Researcher: The target is acyl carrier protein: MLCHSASVTETEMMQRVIAILTQAKVTADGLSEDEAFEDLNSDTQLIGQLIRETLDFDSIVVGSNDPQDVANAVADALTERVGLLASCFVAAFVHLASHYDAGDGSSARVLQQFALAWELDESD

The starting design is an 80-residue minibinder: MSKKDKSFLQLILKIFFKVLEQFKDEVVELLEELKDEFSSDDDNDEIDEIFDDVEDEVDDKFDEAAEDFFEAFVSEIDEY

This is the structural model for those sequences.
Amino acid sequence: MLCHSASVTETEMMQRVIAILTQAKVTADGLSEDEAFEDLNSDTQLIGQLIRETLDFDSIVVGSNDPQDVANAVADALTERVGLLASCFVAAFVHLASHYDAGDGSSARVLQQFALAWELDESD
Amino acid sequence: MSKKDKSFLQLILKIFFKVLEQFKDEVVELLEELKDEFSSDDDNDEIDEIFDDVEDEVDDKFDEAAEDFFEAFVSEIDEY
Repeated sequence: MLCHSASVTETEMMQRVIAILTQAKVTADGLSEDEAFEDLNSDTQLIGQLIRETLDFDSIVVGSNDPQDVANAVADALTERVGLLASCFVAAFVHLASHYDAGDGSSARVLQQFALAWELDESD
Repeated sequence: MSKKDKSFLQLILKIFFKVLEQFKDEVVELLEELKDEFSSDDDNDEIDEIFDDVEDEVDDKFDEAAEDFFEAFVSEIDEY
């Protein structure tokens, strides 16, 4: 009856994502998108703190001394945690995009332009 | 207003994919630290291979997840 105490992280994860996005909004005031990203990217305290709090390595419990079991359990646990983090980012983005679309914007076009730019960066 | 909102949406996407990339790097680094703990006497090729294989799988999974999460963004928007 004890394995449910670790599931409290969803609300905390969303709060952490909102805090980063709120700080990004403050940073972006008076800056271009690229300038704001460079400031946030060079300030590893915000992104690095989110990553360390999400990793929470000490909370991973492995009941085996077998190296294969340990490697798999750690990778699975941390992959699951990044899935929760990604879900929170998607939810926040969709919420903000719905307000952008309610005006005269097109968030679908924003995503398509981003996807094209991202794919070109990968192709050398 | 909506031009600033466009720039903010683009910023969020950049932040998200940077977070994914850095999280992957930290997972691999943690797996490397565990590998060193298990192979402290330097003669454990089997242990090194176990952790290297899992690290490769993590790299592959995160690369696939970045593409899948990007497609999930598009799918969630299209429902509106």

What does the site look like?

Modeller: It is mostly helical and hydrophobic. The binder's two helices cover target residues including Phe37, Ile51, Phe57, Val74, Phe89 and Phe93, and reach the target's acidic Glu33 and Asp34. All structures and binding outcomes here are computed predictions, not measurements.

Researcher: Take K6L/L11Y/I12V/F38W. Binder Lys6 touches target Tyr100, Leu11 sits among target Ala24, Ala36, Phe37 and Leu40, Ile12 meets target Leu21 and Phe93, and Phe38 meets target Pro67 and Val70. Does the binder become less sticky?

Modeller: Yes, it is predicted to be less sticky. Binder Tyr11 hydrogen-bonds to target Asp43 but leaves Ala36, Phe37 and Leu40. That lost packing may outweigh the contacts binder Leu6 and Trp38 add. The starting design remains our reference.

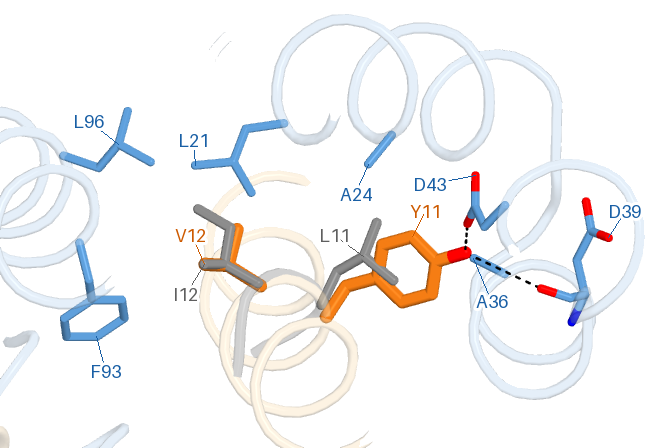
L11Y and I12V near target Leu21, Ala24, Asp43 and Phe93, with old side chains gray, new ones orange and target residues blue. Throughout, dashed lines are the polar contacts of just the one model drawn; the text goes by what most predictions agree on, which may be fewer bonds.

Researcher: In F16N/L30Q/I50N/F73M, the old residues touch, respectively, target Ala86 and Phe89; Phe57; Pro67 and Gln68; and Phe93 and Leu111. Is the effect on affinity enhancing, neutral or detrimental?

Modeller: Detrimental, as modelled. Binder Asn16 loses target Ala86, and binder Asn50 loses target Pro67 while hydrogen-bonding to Gln68. Binder Met73 adds target Val90. Burying polar amides against hydrophobic surface is probably costly.

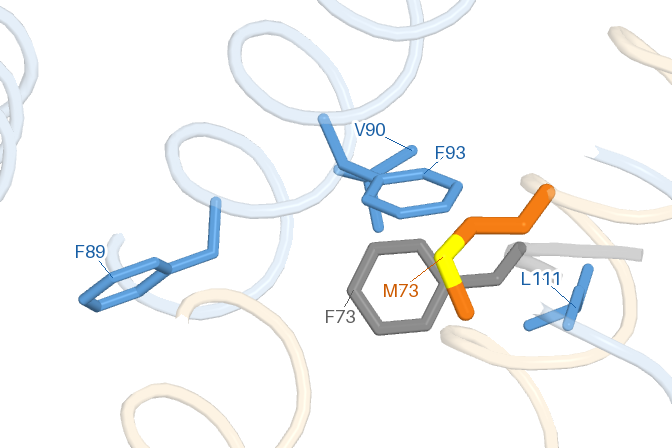
F73M beside target Phe89, Val90, Phe93 and Leu111.

Researcher: Binder Leu20 only grazes target Val82, while binder Ile50 and Phe73 sit as just described. Does L20F/I50V/F73Y hurt binding?

Modeller: Yes, it hurts predicted binding. Binder Phe20 packs against target Val82 and Ala86, and binder Tyr73 adds target Val94 and Ser107. However, binder position 50 again loses target Pro67, a possible shared cause.

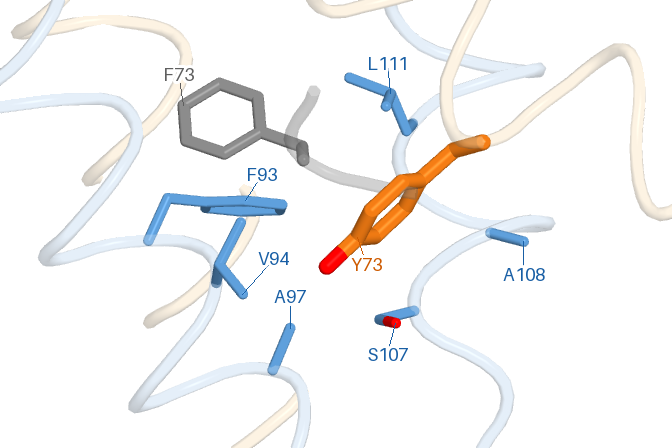
F73Y near target Phe93, Val94, Ser107 and Leu111, with the old binder overlaid on the new pose.

Researcher: Binder Leu34 touches target Phe57 and Val74, and Phe51 touches target Pro67 and Ala71. Ser2 brushes target Tyr100, and Glu67 has no regular partner. Does S2T/L34A/F51M/E67K make a better or worse binder?

Modeller: A far worse binder, by prediction. Binder Ala34 and Met51 both lose steady contact, while Thr2 and Lys67 stay peripheral. The missing hydrophobic packing is the likely cause, though neither loss is isolated.

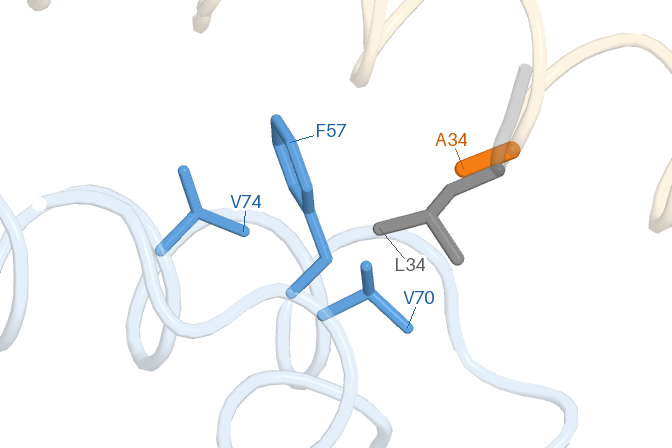
L34A beside target Phe57, Val70 and Val74.

Researcher: Assume F17Y/L31K/F38V, replacing residues that rest on target Phe114, on Val74, and on Pro67 and Val70. Is binding predicted to drop?

Modeller: No, it is predicted to stay level. Binder Tyr17 and Lys31 disengage, Val38 keeps only target Pro67, and binder Lys14 loses its salt bridges. The pose shifts, however, and new contacts, including binder Leu30 with target Val74, may compensate.

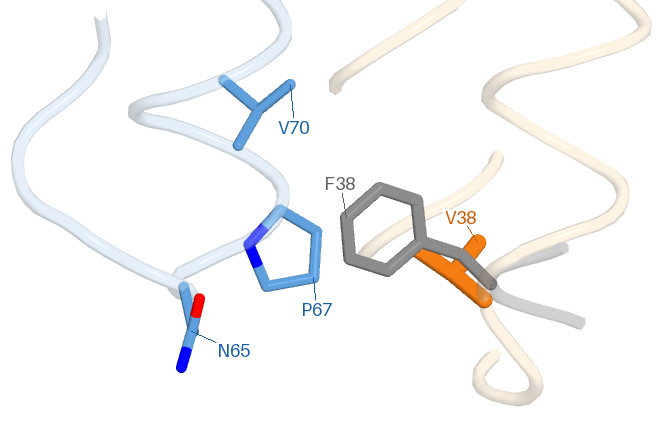
F38V beside target Asn65, Pro67 and Val70.

Researcher: With F73R alone, replacing the ring against target Phe93 and Leu111, does the binder become less sticky?

Modeller: No, it is modelled as about equally sticky. Binder Arg73 keeps target Leu111, perhaps through its long aliphatic stem. The ring seems dispensable, which points toward the other changes in the earlier candidates that altered it.

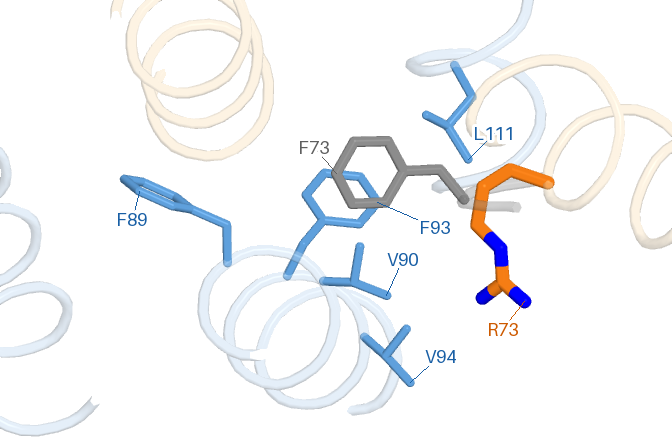
F73R among target Phe89, Val90, Phe93, Val94 and Leu111.

Researcher: The binder's terminal Tyr80 has no lasting target contact. Is Y80M enhancing, neutral or detrimental?

Modeller: Neutral for predicted affinity. Binder Met80 reaches target Val94, Ala97 and Ser98, but contacts from a flexible end may be worth little. The reference is still the starting design.

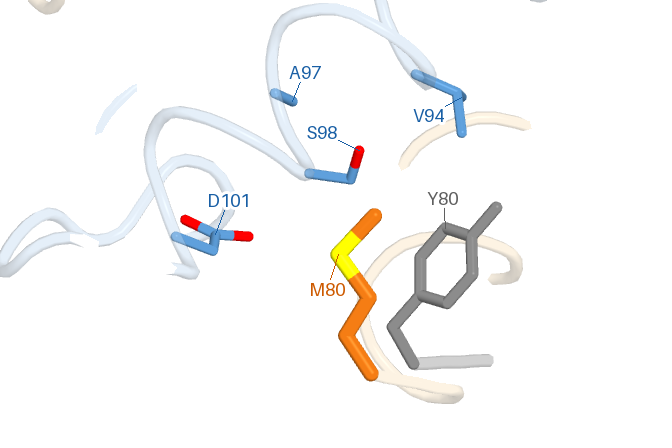
Y80M near target Val94, Ala97, Ser98 and Asp101.

Researcher: At the other end, binder Met1 also lacks a steady partner. Does M1S hurt binding?

Modeller: No, it is predicted to help. Ser1 makes no steady contact either, so the contacts don't explain the gain. M1S is carried into the reference.

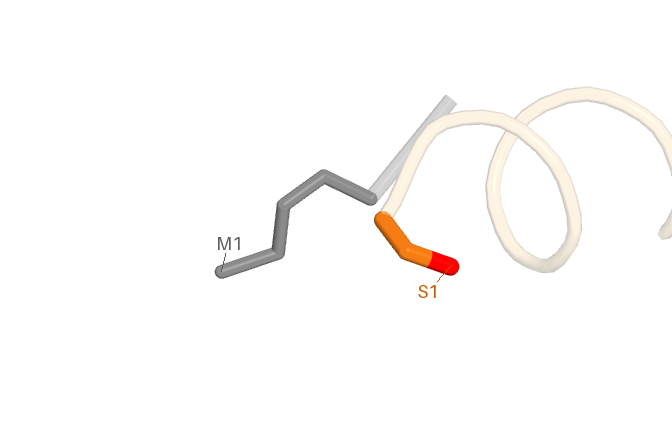
M1S, with no target residue near enough to draw.

Researcher: In this reference, binder Phe16 touches target Ala86 and Phe89, Val27 touches target Leu78, and Phe73 touches target Val90, Phe93 and Leu111. Is F16M/V27L/F73V a better or worse binder?

Modeller: Neither; predicted binding stays comparable. Binder Met16 keeps target Phe89, and binder Leu27 and Val73 retain their partners. Staying hydrophobic probably preserves enough packing.

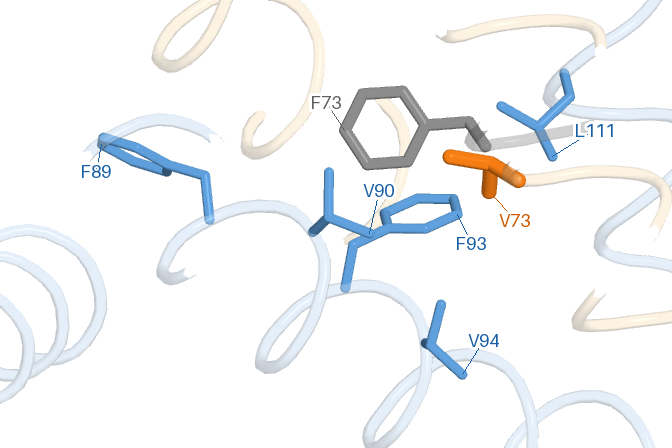
F73V beside target Val90, Phe93 and Leu111.

Researcher: Suppose F16I/V27W/F51V/F70Y. Besides positions 16 and 27, it changes binder Phe51, on target Ala71, and binder Phe70, on target Phe114 and Ala115. Is binding predicted to drop?

Modeller: Yes, it is predicted to drop sharply. No reliable pose emerges, so there are no contacts to interpret. Tryptophan might be too bulky beside target Leu78, and binder Phe51 is also replaced in the earlier large drop, but both clues are uncertain.

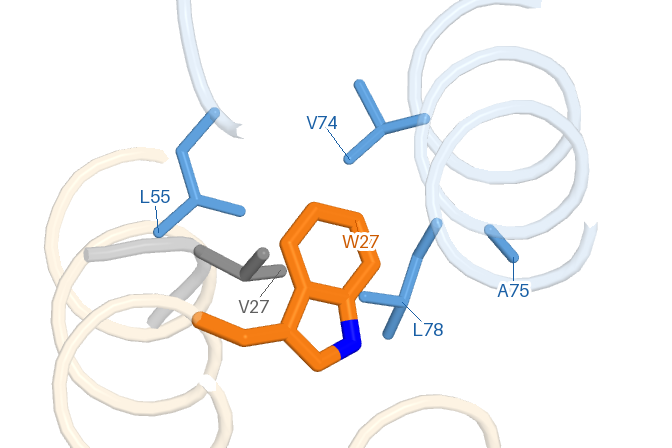
V27W with target Leu55, Val74, Ala75 and Leu78.

Researcher: L9I/F16Y/V27M revisits positions 16 and 27 and changes binder Leu9, nestled among target Phe93, Leu96, Ala97 and Tyr100. Is this candidate less sticky?

Modeller: Yes, less sticky in the prediction. Binder Ile9 trades target Ala97 for Val110, while binder Tyr16 and Met27 keep their partners. Isoleucine's branching or a buried tyrosine hydroxyl could be unfavorable; the contacts don't settle it.

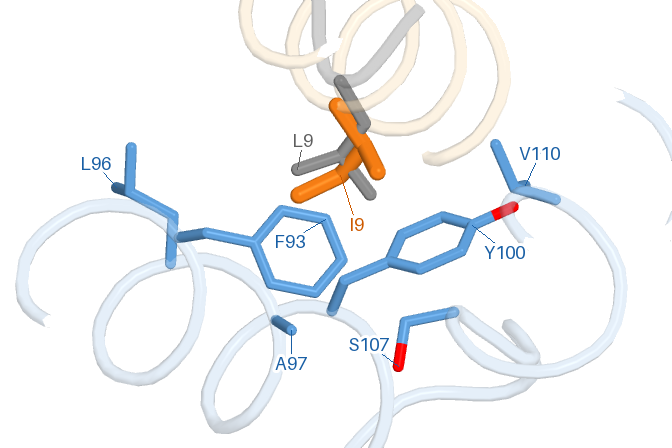
L9I among target Phe93, Leu96, Ala97, Tyr100 and Val110.

Researcher: In F8M/L13Y/V19A/Q22N, the old residues touch, respectively, target Leu21, Ala24, Lys25 and Leu96; Phe93, Leu111 and Phe114; Ile47 and Leu85; and Ile51. How would you classify its effect?

Modeller: Detrimental to computed affinity. Binder Met8 loses target Ala24, Tyr13 keeps only target Phe114, and Ala19 merely skims the surface, while Asn22 stays on target Ile51. Thinner packing along the first helix is a plausible cause.

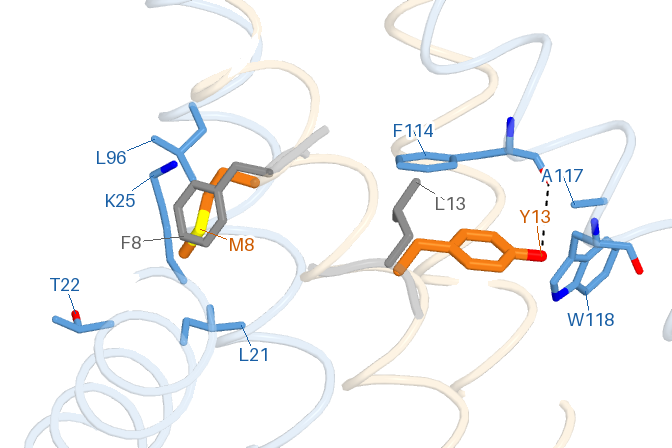
F8M and L13Y near target Leu21, Lys25, Leu96 and Phe114.

Researcher: Binder Glu26 lies against target Ile51 and Leu55. Does E26K hurt binding?

Modeller: No, predicted binding is essentially unchanged. Binder Lys26 keeps target Leu55. The contact probably relies on the side chain's carbon stem more than its charge.

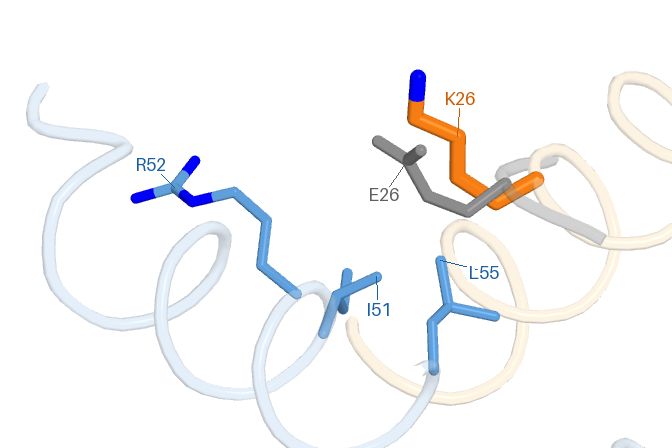
E26K beside target Ile51, Arg52 and Leu55.

Researcher: Binder Val19 meets target Ile47 and Leu85. Does V19I make a better or worse binder?

Modeller: Neither; it is expected to bind comparably. Binder Ile19 touches target Ile47, Leu50 and Phe89, so the extra carbon seems to rearrange packing without improving it. The reference still carries only M1S.

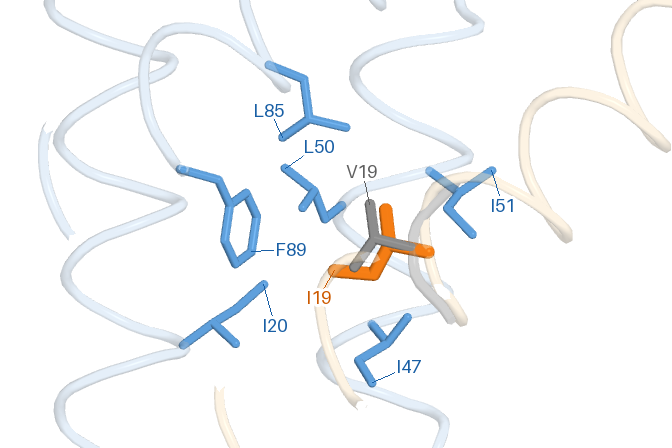
V19I among target Ile47, Leu50, Leu85 and Phe89.

Researcher: Assume K18L/F23M/V27S. Binder Lys18 touches target Phe37, Phe23 sits among target Ile51, Thr54, Leu55, Leu78 and Val82, and Val27 meets target Leu78. Is binding predicted to drop?

Modeller: No, it is predicted to rise, and this becomes the reference. Binder Leu18 contacts target Phe37 and Asn41, Met23 exchanges target Leu78 for Leu85, and binder Ser27 makes only glancing contact. Leucine may suit the aromatic neighbor better than lysine, and flexible methionine may fit its pocket more easily, but no single change can be credited.

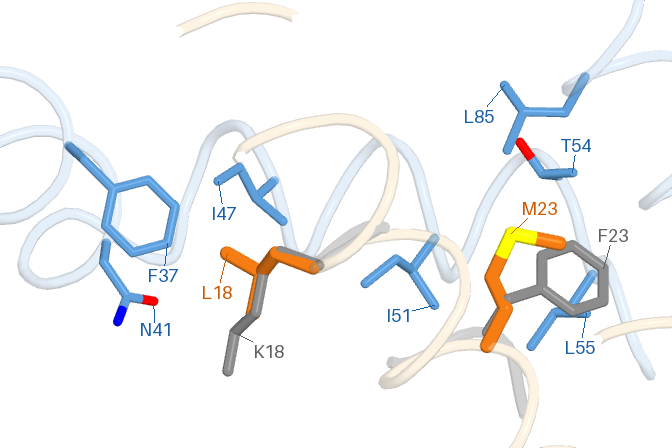
F23M and K18L near target Phe37, Asn41, Ile51, Leu55 and Leu85.

Researcher: Binder Gln10 touches target Glu33, binder Glu26 now only brushes target Ile51, Leu55 and Phe57, and binder Leu30 meets target Phe57. Binder Glu76 has no steady partner. Is Q10R/E26K/L30F/E76I enhancing, neutral or detrimental?

Modeller: Enhancing, as modelled, and all four are kept. Binder Arg10 forms a salt bridge with target Glu33, Lys26 rests on target Ile51 and Leu55, Phe30 spans target Phe57 and Val74, and Ile76 covers target Phe93 and Val94. Since E26K alone is neutral in the earlier reference, the charge pairing and added hydrophobic coverage are likelier contributors.

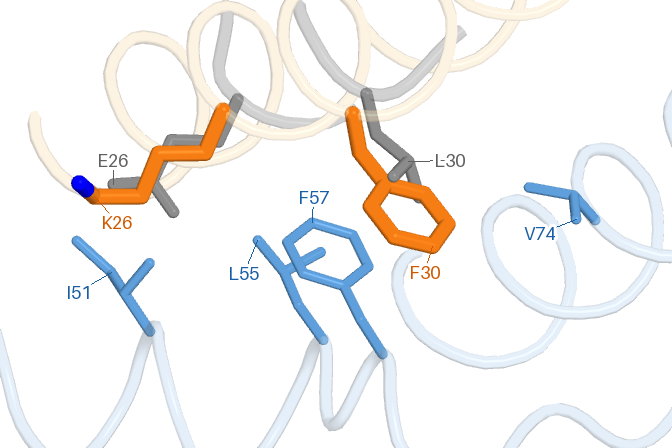
E26K and L30F beside target Ile51, Leu55, Phe57 and Val74.

Researcher: Which design is best overall?

Modeller: The one carrying M1S/Q10R/K18L/F23M/E26K/V27S/L30F/E76I. It has a confidently modelled interface and is predicted to bind far better than the start: SSKKDKSFLRLILKIFFLVLEQMKDKSVEFLEELKDEFSSDDDNDEIDEIFDDVEDEVDDKFDEAAEDFFEAFVSIIDEY

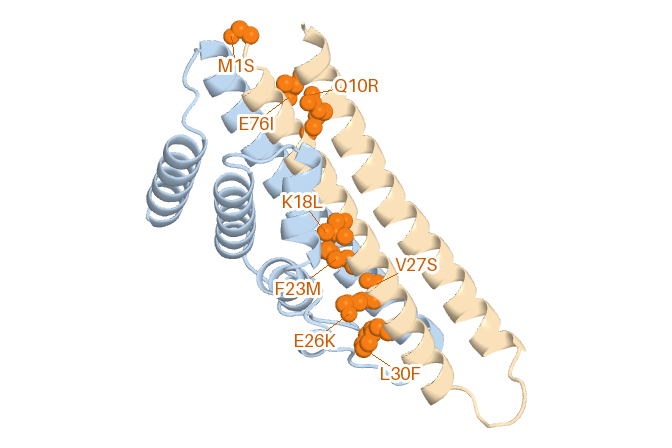
The final complex, with the target pale blue, the binder pale orange and side chains that differ from the start as orange spheres.

Researcher: What does this target want from a binder?

Modeller: The predictions favor a long hydrophobic face. On the binder's first helix, that means Phe8, Leu9, Leu11, Ile12, Ile15, Phe16 and Leu18, valine or isoleucine at 19, flexible Met23 and aromatic Phe30. The second helix contributes Ile50, Phe51, Phe69 and Ile76. Positive side chains at 10 and 14 complement target Glu33 and Asp34, while binder positions 26, 73 and 80 tolerate change.

The predictions disfavor candidates with polar amides at 16, 30 and 50, tyrosine at 11 or 13, alanine at 19 or 34, tryptophan at 27, or no ring at 51. Those changes all come in groups, so each warning is an inference. Overall, the predictions favor preserving snug hydrophobic packing over adding contacts at the binder's tail.